Our target is a winged helix-turn-helix domain-containing protein from Alteromonadaceae, and the stretch we work with may be just one domain of it. Folds of this family are best known for binding DNA.

Target sequence: MKDDTTPNNGCNANPNKQDTSAATQRNQIIAFINKHQSANTPEIRRIGIMAPAPRIFELRQQGYKIEKVLERYTDEEGKTHSGVARYYFANNPPANLFDSEVIAA

Against it we set a minibinder of 81 residues, a small helical protein. This is where it starts.

Starting binder: SNIRRIIKKMKRLLKRGKYSGDVRELVNDVIEVLESILKANGTKAETITVKDVIELLDDFAGENDDDDDELKEFIKEFLNA

Backbone model:
Amino acid sequence: MKDDTTPNNGCNANPNKQDTSAATQRNQIIAFINKHQSANTPEIRRIGIMAPAPRIFELRQQGYKIEKVLERYTDEEGKTHSGVARYYFANNPPANLFDSEVIAA
Amino acid sequence: SNIRRIIKKMKRLLKRGKYSGDVRELVNDVIEVLESILKANGTKAETITVKDVIELLDDFAGENDDDDDELKEFIKEFLNA
């Protein structure tokens, strides 16, 4: 067996973990929007992505056409938030996107 | 490069401006995103525009429930400087 006997040579075990982690989050957002047709900030945070804006920015830089509208969102405590970003792919907007509660960006 | 110029301008505005800690943290977070993209893919990073950066700033501000007049002032100075 011709193996390298120094696999742990100075913390080089997984140099790409940061990039893989960001790519995983981007793929999770894509999958969520494909399944649900859109995603708002609280929904993205519920799947473990605490800062959606950088991920959306990166997806846009990769060529995804992602639009944003602002909406009213009532959380599980019953508190209403205005100006909550809801993201969707421009080529497949959700059917109810233009209901009266959408706040134009 | 265009993105390096954008980052440098943002840092200069933070250094010269009298922005609150919240606005400074938000802008520094945006700078970190831009620097990360530049490090990972310099060629793609060169296509980033001022408009793209303003959209990122605006998206970040909305995530933090921060409708701050100071952020609007930062964006105004960023566009004019």
């Amino acid at each position: 067996m011709k193996d390298d006997t120094t696999p742990n040579n100075g913390c080089n075990a997984n140099p790409n973990k940061q990039d893989t982690s960001a790519a995983t989050q981007r793929n999770q957002i894509i999958a969520f929007i494909n399944k649900h047709q859109s995603a708002n900030t609280p929904e993205i945070r519920r799947i473990g992505i605490m800062a959606p804006a950088p991920r959306i920015f990166e997806l846009r830089q990769q060529g995804y056409k992602i639009e944003k509208v602002l909406e009213r969102y009532t959380d599980e405590e019953g508190k209403t938030h205005s100006g909550v970003a809801r993201y969707y792919f421009a080529n497949n907007p959700p059917a109810n996107l233009f209901d009266s509660e959408v706040i134009a960006a | 490069s265009n993105i390096r110029r954008i980052i440098k301008k943002m840092k200069r505005l933070l250094k010269r401006g009298k922005y609150s800690g919240d606005v400074r943290e938000l802008v520094n977070d945006v700078i970190e995103v831009l620097e990360s993209i530049l490090k990972a893919n310099g060629t793609k990073a060169e296509t980033i525009t001022v408009k793209d950066v303003i959209e990122l700033l605006d998206d970040f501000a909305g995530e933090n429930d921060d409708d701050d007049d100071e952020l609007k002032e930062f964006i105004k100075e960023f566009l004019n400087a």

Now the site. Most of it is helical: on the target, T41, R45, P52, A53, P54, I56, F57, E58, R60, Q61 and Q62 sit in helices, A51 in a loop, and K68 and Y87 in strands. So we have a greasy patch around A53, P54 and F57, with positive charge nearby from R45, R60 and K68.

The starting binder meets the patch with V33, L34 and I37 from its helix 2, I48 from a loop, and L56 and F60 from helix 4. Around them are polar contacts: binder K44 with the backbone of target Q61, binder D58 and D59 with the basic residues, and binder E63 near target R45 and A53.

Nothing here has been tested at the bench; the structures and the effects on binding alike are a model's predictions. We change the binder, compare each mutant with the best design so far, which I call the reference, and move the reference only when a mutant beats it. Try to guess each outcome before I give it.

## Mutant 1: L56Y with F60W

Both mutations sit in helix 4 of the binder. In the reference, L56 lies against target A53 and F57, and F60 covers A53 and P54. We swap one greasy side chain for a larger one with a hydroxyl, and one aromatic ring for a bigger one.

The predicted grip of the L56Y, F60W variant on the target neither tightens nor loosens, to any clear degree. The reference stays. Y56 adds P54 to its contacts and W60 adds A51, but V33 loses P54, I37 loses E58 and D52 loses F57. Perhaps the larger rings gain locally about what the neighbors give up.

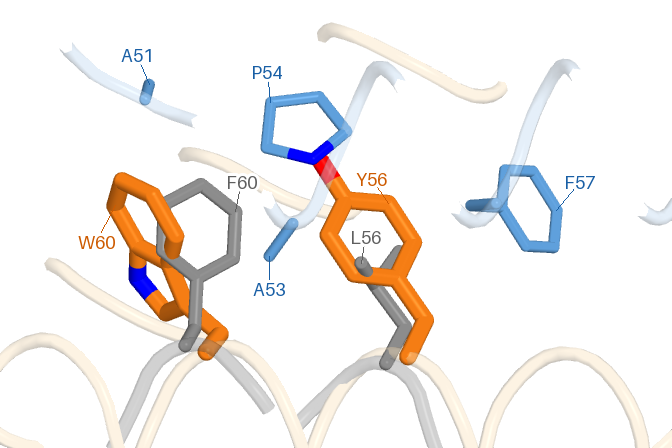
Binder mutations L56Y and F60W beside target residues A51, A53, P54 and F57, with the old side chains in gray, the new ones in orange and the target in blue. In every panel, a dashed line is a polar contact in that particular model; a bond that most other predictions lack is treated as absent in the text.

## Mutant 2: V33W with D59N

V33, in helix 2, rests on target P54. D59, in helix 4, touches A53 and forms salt bridges with R60 and K68. One mutation brings much more bulk; the other replaces an acid with a neutral amide of similar size.

The V33W, D59N variant is predicted to engage the target far less strongly than the reference does. The reference stays. The model finds no binding pose it trusts, so there are no new contacts to read. Losing the negative charge that faces R60 and K68 is a plausible part of the cost, but the bulk at 33 could matter as well, and this pair can't separate them.

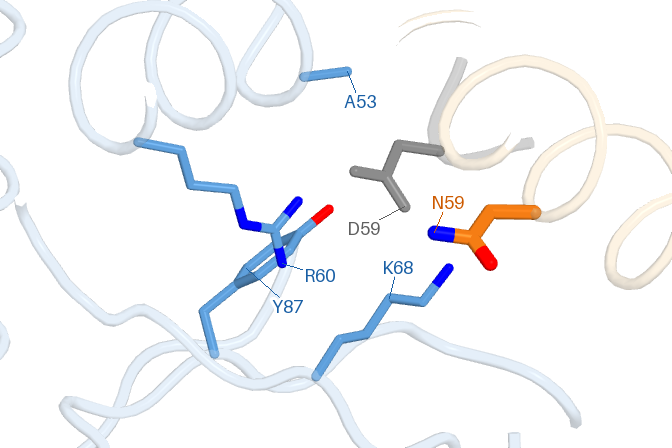
Binder mutation D59N, laid onto the earlier design's pose, near target residues A53, R60, K68 and Y87.

## Mutant 3: I48T

One mutation this time, in the loop before helix 4. I48 presses against target F57 and Q61. Threonine is smaller and carries a hydroxyl.

Incorporating I48T is predicted not to alter affinity noticeably, so the reference stays. T48 now hydrogen-bonds to Q61 and no longer lies against F57, and D52 also loses its contact with F57. A polar contact gained may roughly pay for greasy contact lost.

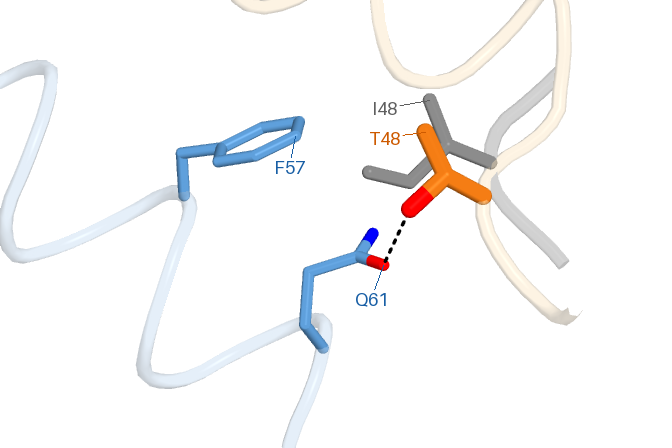
Binder mutation I48T beside target residues F57 and Q61.

## Mutant 4: I37F with K44M

I37, in helix 2, sits against target F57 and E58. K44, in helix 3, lies along Q61 and hydrogen-bonds to its backbone. We put an aromatic ring at 37 and take the charge away at 44.

For I37F with K44M, predicted binding to the target is higher. This mutant becomes the new reference, and both mutations go forward. F37 touches F57 and Q61, while M44 has no lasting contact with the target, and D52 drops to a slight contact with F57 and Q61. The likely gain is the broad, greasy ring of F37 meeting the ring of F57. Still, the two mutations arrive together, so neither can claim the credit.

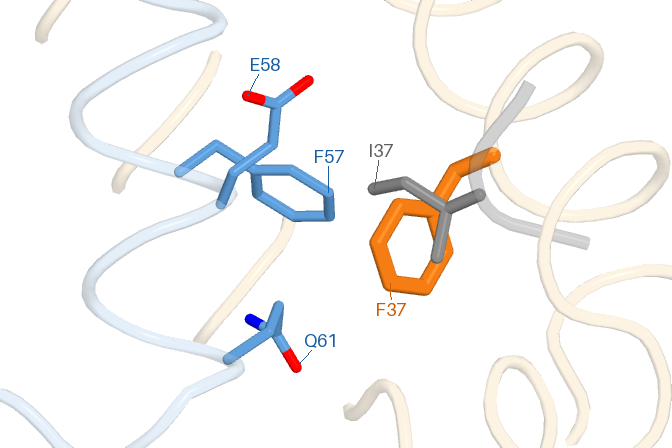
Binder mutation I37F beside target residues F57, E58 and Q61.

## Mutant 5: D52S with L56I

Both positions are in helix 4. D52 only grazes target F57 and Q61, while L56 rests on A53 and F57. The first mutation removes a charge; the second changes the shape of a greasy side chain.

The grip of the D52S, L56I variant on the target is predicted to loosen. The reference stays. S52 keeps the same slight contacts, but I56 reaches only F57, and E55, a neighbor we didn't touch, loses its salt bridge with R60. The lost greasy contact with A53 and the lost bridge both fit a weaker interface, though we can't divide the blame between the mutations.

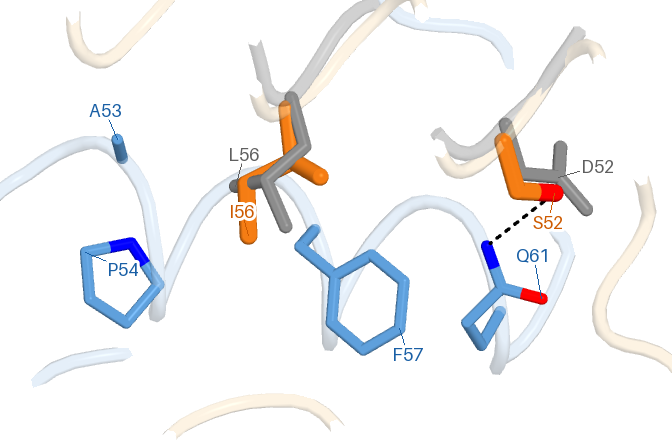
Binder mutations L56I and D52S near target residues A53, P54, F57 and Q61.

## Mutant 6: L34I, I48V and D52G

L34, in helix 2, sits against target F57. I48 touches F57 and Q61, and D52 makes slight contact with the same two. All three side chains change shape or shrink.

The triple variant is predicted to engage the target about as strongly as the reference does, and the reference stays. V48 keeps both its partners, I34 is left with only a light touch on F57, and G52 still grazes F57. With three mutations at once, a gain in one place could be hiding a loss in another.

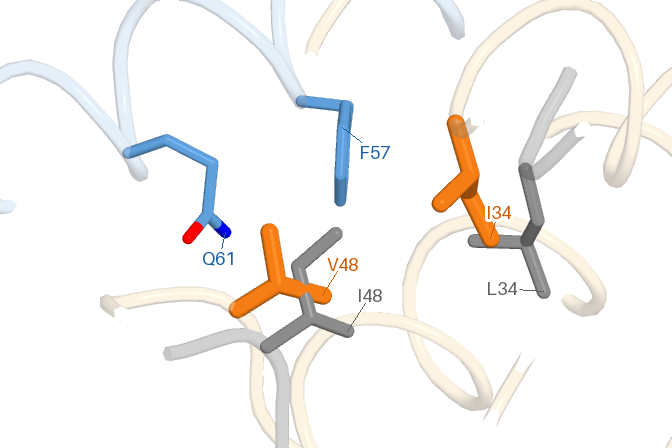
Binder mutations I48V and L34I beside target residues F57 and Q61.

## Mutant 7: I48V

Here is I48V alone. Isoleucine 48 still lies against target F57 and Q61, and valine is the same kind of side chain, one carbon shorter.

Incorporating I48V is predicted to boost affinity, and the mutant becomes the new reference. V48 now rests on F57 only, while D52 picks up a hydrogen bond to Q61. The smaller side chain may leave room for that polar contact. The comparison with the previous mutant is useful too: it suggests that L34I and D52G, together, cost something there.

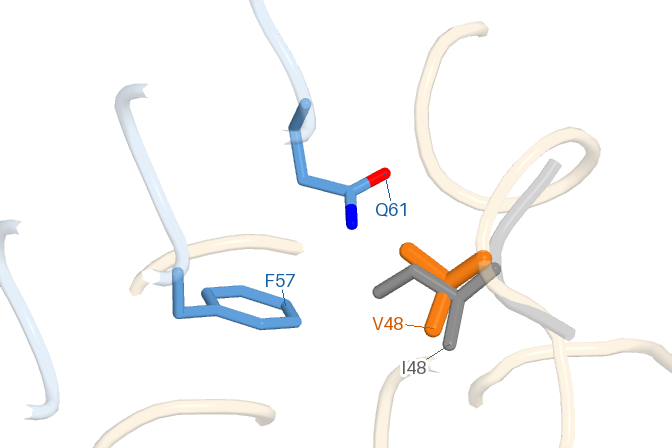
Binder mutation I48V beside target residues F57 and Q61.

## Mutant 8: T47V, F60M and E63R

T47, in helix 3, only brushes target Q61. F60 covers A53 and P54. E63 does more: it touches P52 and A53, its side chain hydrogen-bonds to the backbone of A53, and its own backbone hydrogen-bonds to R45. We reverse its charge.

For this trio, predicted binding to the target is lower. The reference stays. V47 and M60 keep their partners, but R63 loses all of E63's contacts and is left grazing G83. A positive side chain is a poor match for a spot beside R45, which makes E63R the likeliest culprit, though not a proven one.

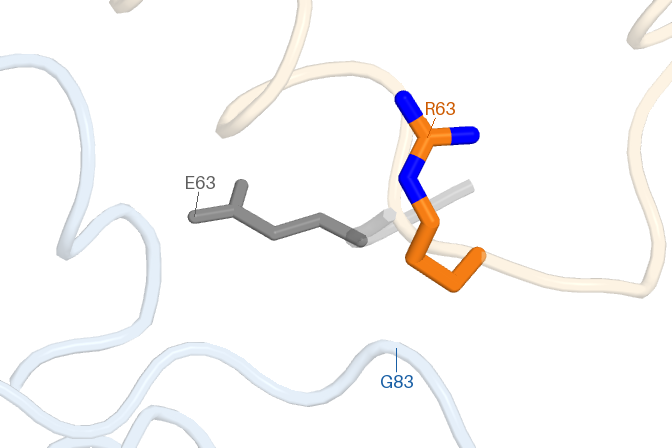
Binder mutation E63R near target residue G83, with the old binder laid onto the new pose.

## Mutant 9: V48T, D52T and E55R

V48 rests on target F57, D52 hydrogen-bonds to Q61, and E55 forms a salt bridge with R60. Two acids go, and one of them becomes a base.

The grip of this triple variant on the target is predicted to loosen by a wide margin, and the reference stays. The model settles on no reliable pose, so the new contacts can't be read. Nor can we say which mutation is responsible. All we know is that threonine at 48, on its own and in an earlier reference, came out level.

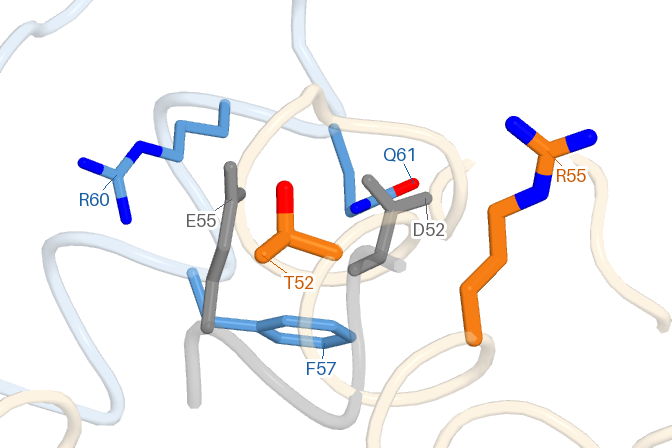
Binder mutations E55R and D52T, laid onto the earlier design's pose, near target residues F57, R60 and Q61.

## Mutant 10: V48A, F60M and E63D

V48 again sits on target F57, F60 on A53 and P54, and E63 holds its cluster of contacts with R45, P52 and A53. This time E63 keeps its charge but gets shorter.

The V48A, F60M, E63D variant is predicted to engage the target less strongly than the reference does. The reference stays. A48 only skims F57 and Q61, M60 loses P54, and D63 keeps the backbone hydrogen bond to R45 but nothing else. The shorter side chains at 48 and 63 probably don't reach far enough, but the three effects remain tangled.

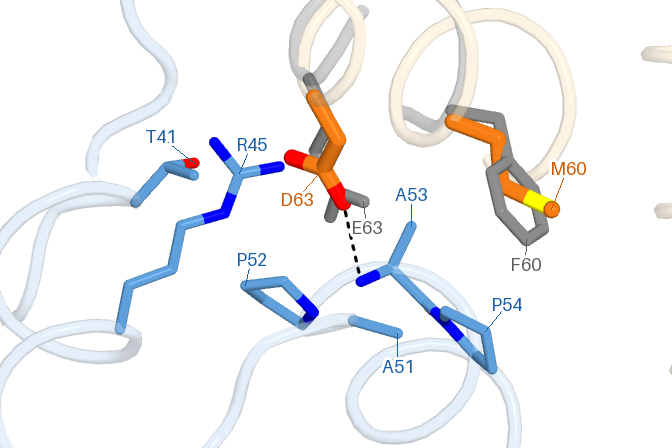
Binder mutations E63D and F60M near target residues T41, R45, A51, P52, A53 and P54.

## Mutant 11: K15R, V33T and D66V

V33 now lies against target P54 and F57. K15, in helix 1, and D66, in a loop, have no lasting contact with the target.

Incorporating the three mutations is predicted to boost affinity. This mutant becomes the new reference, carrying all three forward. Yet T33 touches the same two residues as V33 did, and R15 and V66 still touch nothing. The contacts don't explain the gain, and we can't assign it to any one mutation.

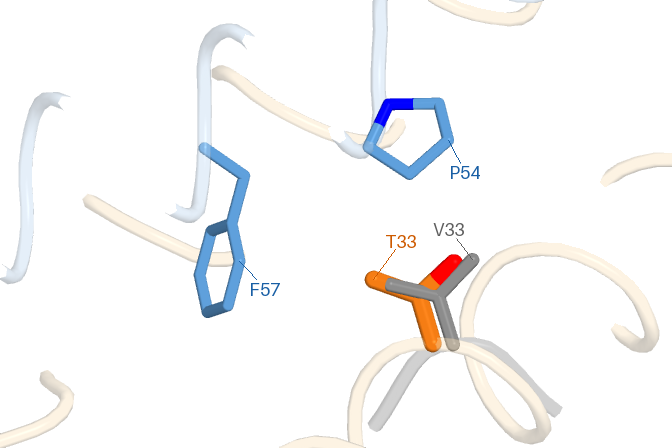
Binder mutation V33T beside target residues P54 and F57.

## Mutant 12: T43R

T43, in helix 3, has no lasting contact with the target. Arginine is much longer and brings a positive charge.

For T43R, predicted binding to the target is steady, near enough, and the reference stays. R43 finds no lasting contact either, which fits a position that sits outside the interface.

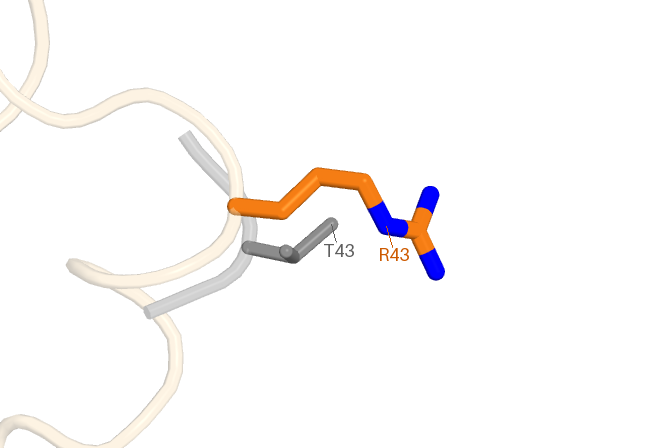
Binder mutation T43R, with no target residue close enough to be drawn.

## Mutant 13: L56W

Back to helix 4, with one mutation. L56 rests on target A53 and F57, at the heart of the greasy patch. Tryptophan is greasy too, but far larger.

The grip of the L56W variant on the target is predicted to loosen severely. The reference stays. The model offers no dependable pose, so we have no new contacts to compare. Tryptophan is probably too bulky for this spot; tyrosine, which is smaller, was tolerated here alongside F60W.

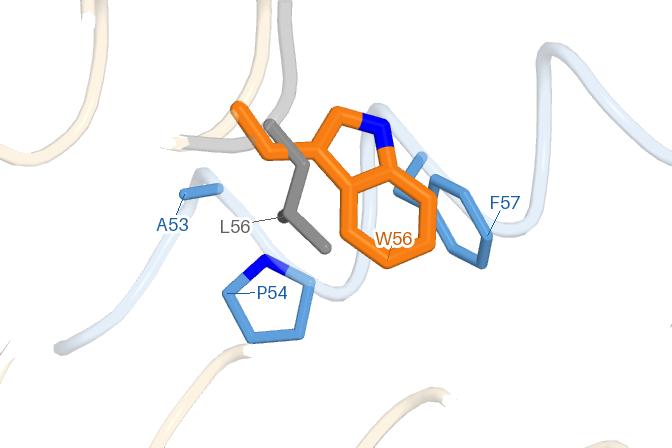
Binder mutation L56W, laid onto the earlier design's pose, near target residues A53, P54 and F57.

## Mutant 14: F60W with E63V

F60 covers target A53 and P54. E63 contacts P52 and A53, and hydrogen-bonds with R45 and the backbone of A53. One mutation enlarges a ring; the other swaps an acid for a small greasy side chain.

The F60W, E63V variant is predicted to engage the target far less strongly than the reference does. The reference stays. W60 keeps both its partners, while V63 touches T41 and R45 instead, and T33 loses F57. Valine's side chain can't hydrogen-bond to the backbone of A53, so E63V is the more likely source of the loss, though the pair doesn't prove it.

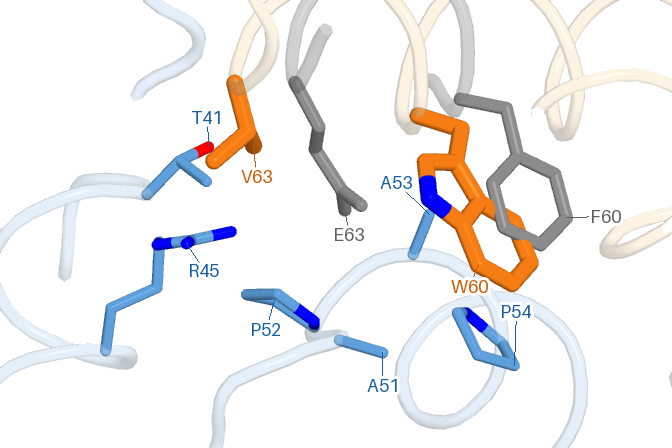
Binder mutations E63V and F60W near target residues T41, R45, A51, P52, A53 and P54.

## Mutant 15: K8R, A40K and D68S

K8 is in helix 1, A40 in helix 2 and D68 in a loop. None of them has a lasting contact with the target.

Incorporating these three mutations is predicted not to alter affinity appreciably, and the reference stays. K40 just reaches target Q18, while R8 and S68 touch nothing. With so little changed at the interface, a level result is no surprise.

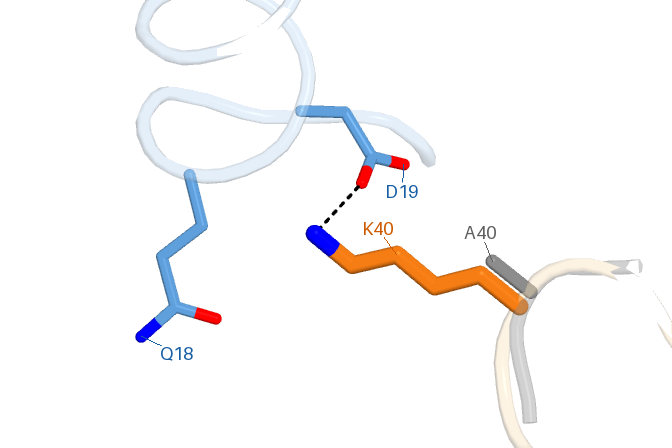
Binder mutation A40K near target residues Q18 and D19.

## Mutant 16: E55R

We have met this mutation in a trio; now it stands alone. E55, in helix 4, forms a salt bridge with target R60, and arginine reverses the charge.

For E55R, predicted binding to the target is about steady, so the reference stays. R55 sits close to R60, like charge near like, but it also forms a salt bridge with target E67 and hydrogen-bonds to the backbone of I66. V48 touches Q61 again. The new partners may well make up for the lost one.

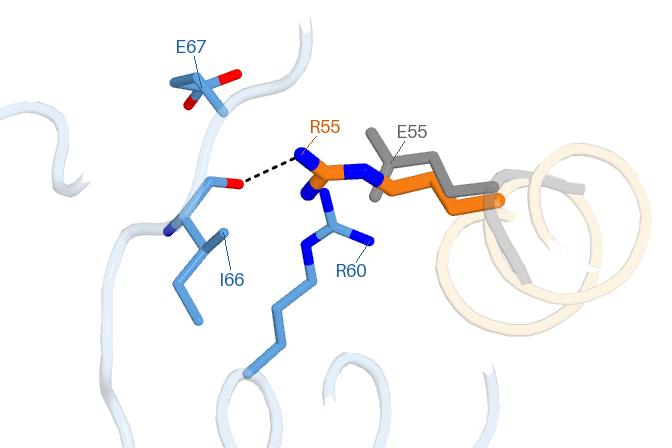
Binder mutation E55R near target residues R60, I66 and E67.

## Where the design ends up

The best design overall is the reference set by K15R, V33T and D66V, which also carries I37F, K44M and I48V.

Final binder: SNIRRIIKKMKRLLRRGKYSGDVRELVNDVIETLESFLKANGTMAETVTVKDVIELLDDFAGENDVDDDELKEFIKEFLNA

It is predicted to bind far better than the starting design, and the model is confident of its interface.

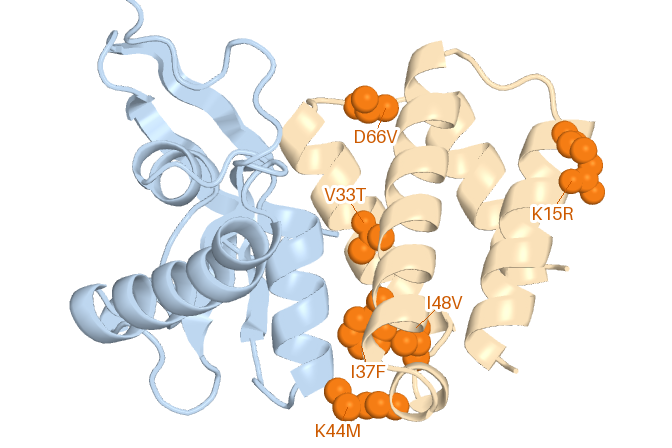
The whole final complex, target in pale blue and binder in pale orange, with the side chains that differ from the start as orange spheres.

## What this target wants from a binder

The predictions favor a fitted greasy surface over target A53, P54 and F57, framed by acids. On the binder, positions 33, 34, 37, 48, 56 and 60 carry the greasy part. F37 is favored over isoleucine, though only as tested with K44M. At 48, valine beats isoleucine in a clean comparison; alanine appears only in a weaker trio. At 56, keep leucine and avoid tryptophan, which fails alone. Threonine at 33 belongs to a winning trio, so it is acceptable, if not proven better than valine. Phenylalanine at 60 is the safe choice, since no replacement improved on it, though none was tried alone.

Around that surface, aspartates at 58 and 59 suit target R60 and K68, although 58 was never varied and D59N was tried only with V33W. Glutamate at 63 looks valuable: arginine, aspartate and valine there all sit in weaker mutants, each with company. Aspartate at 52 is worth keeping, with similar doubt. Position 55 is more forgiving, since glutamate and arginine come out about level, each with its own charged partner.

So the predictions favor matching size closely on the greasy patch, keeping acids near the basic residues, and expecting little from positions that never reach the target.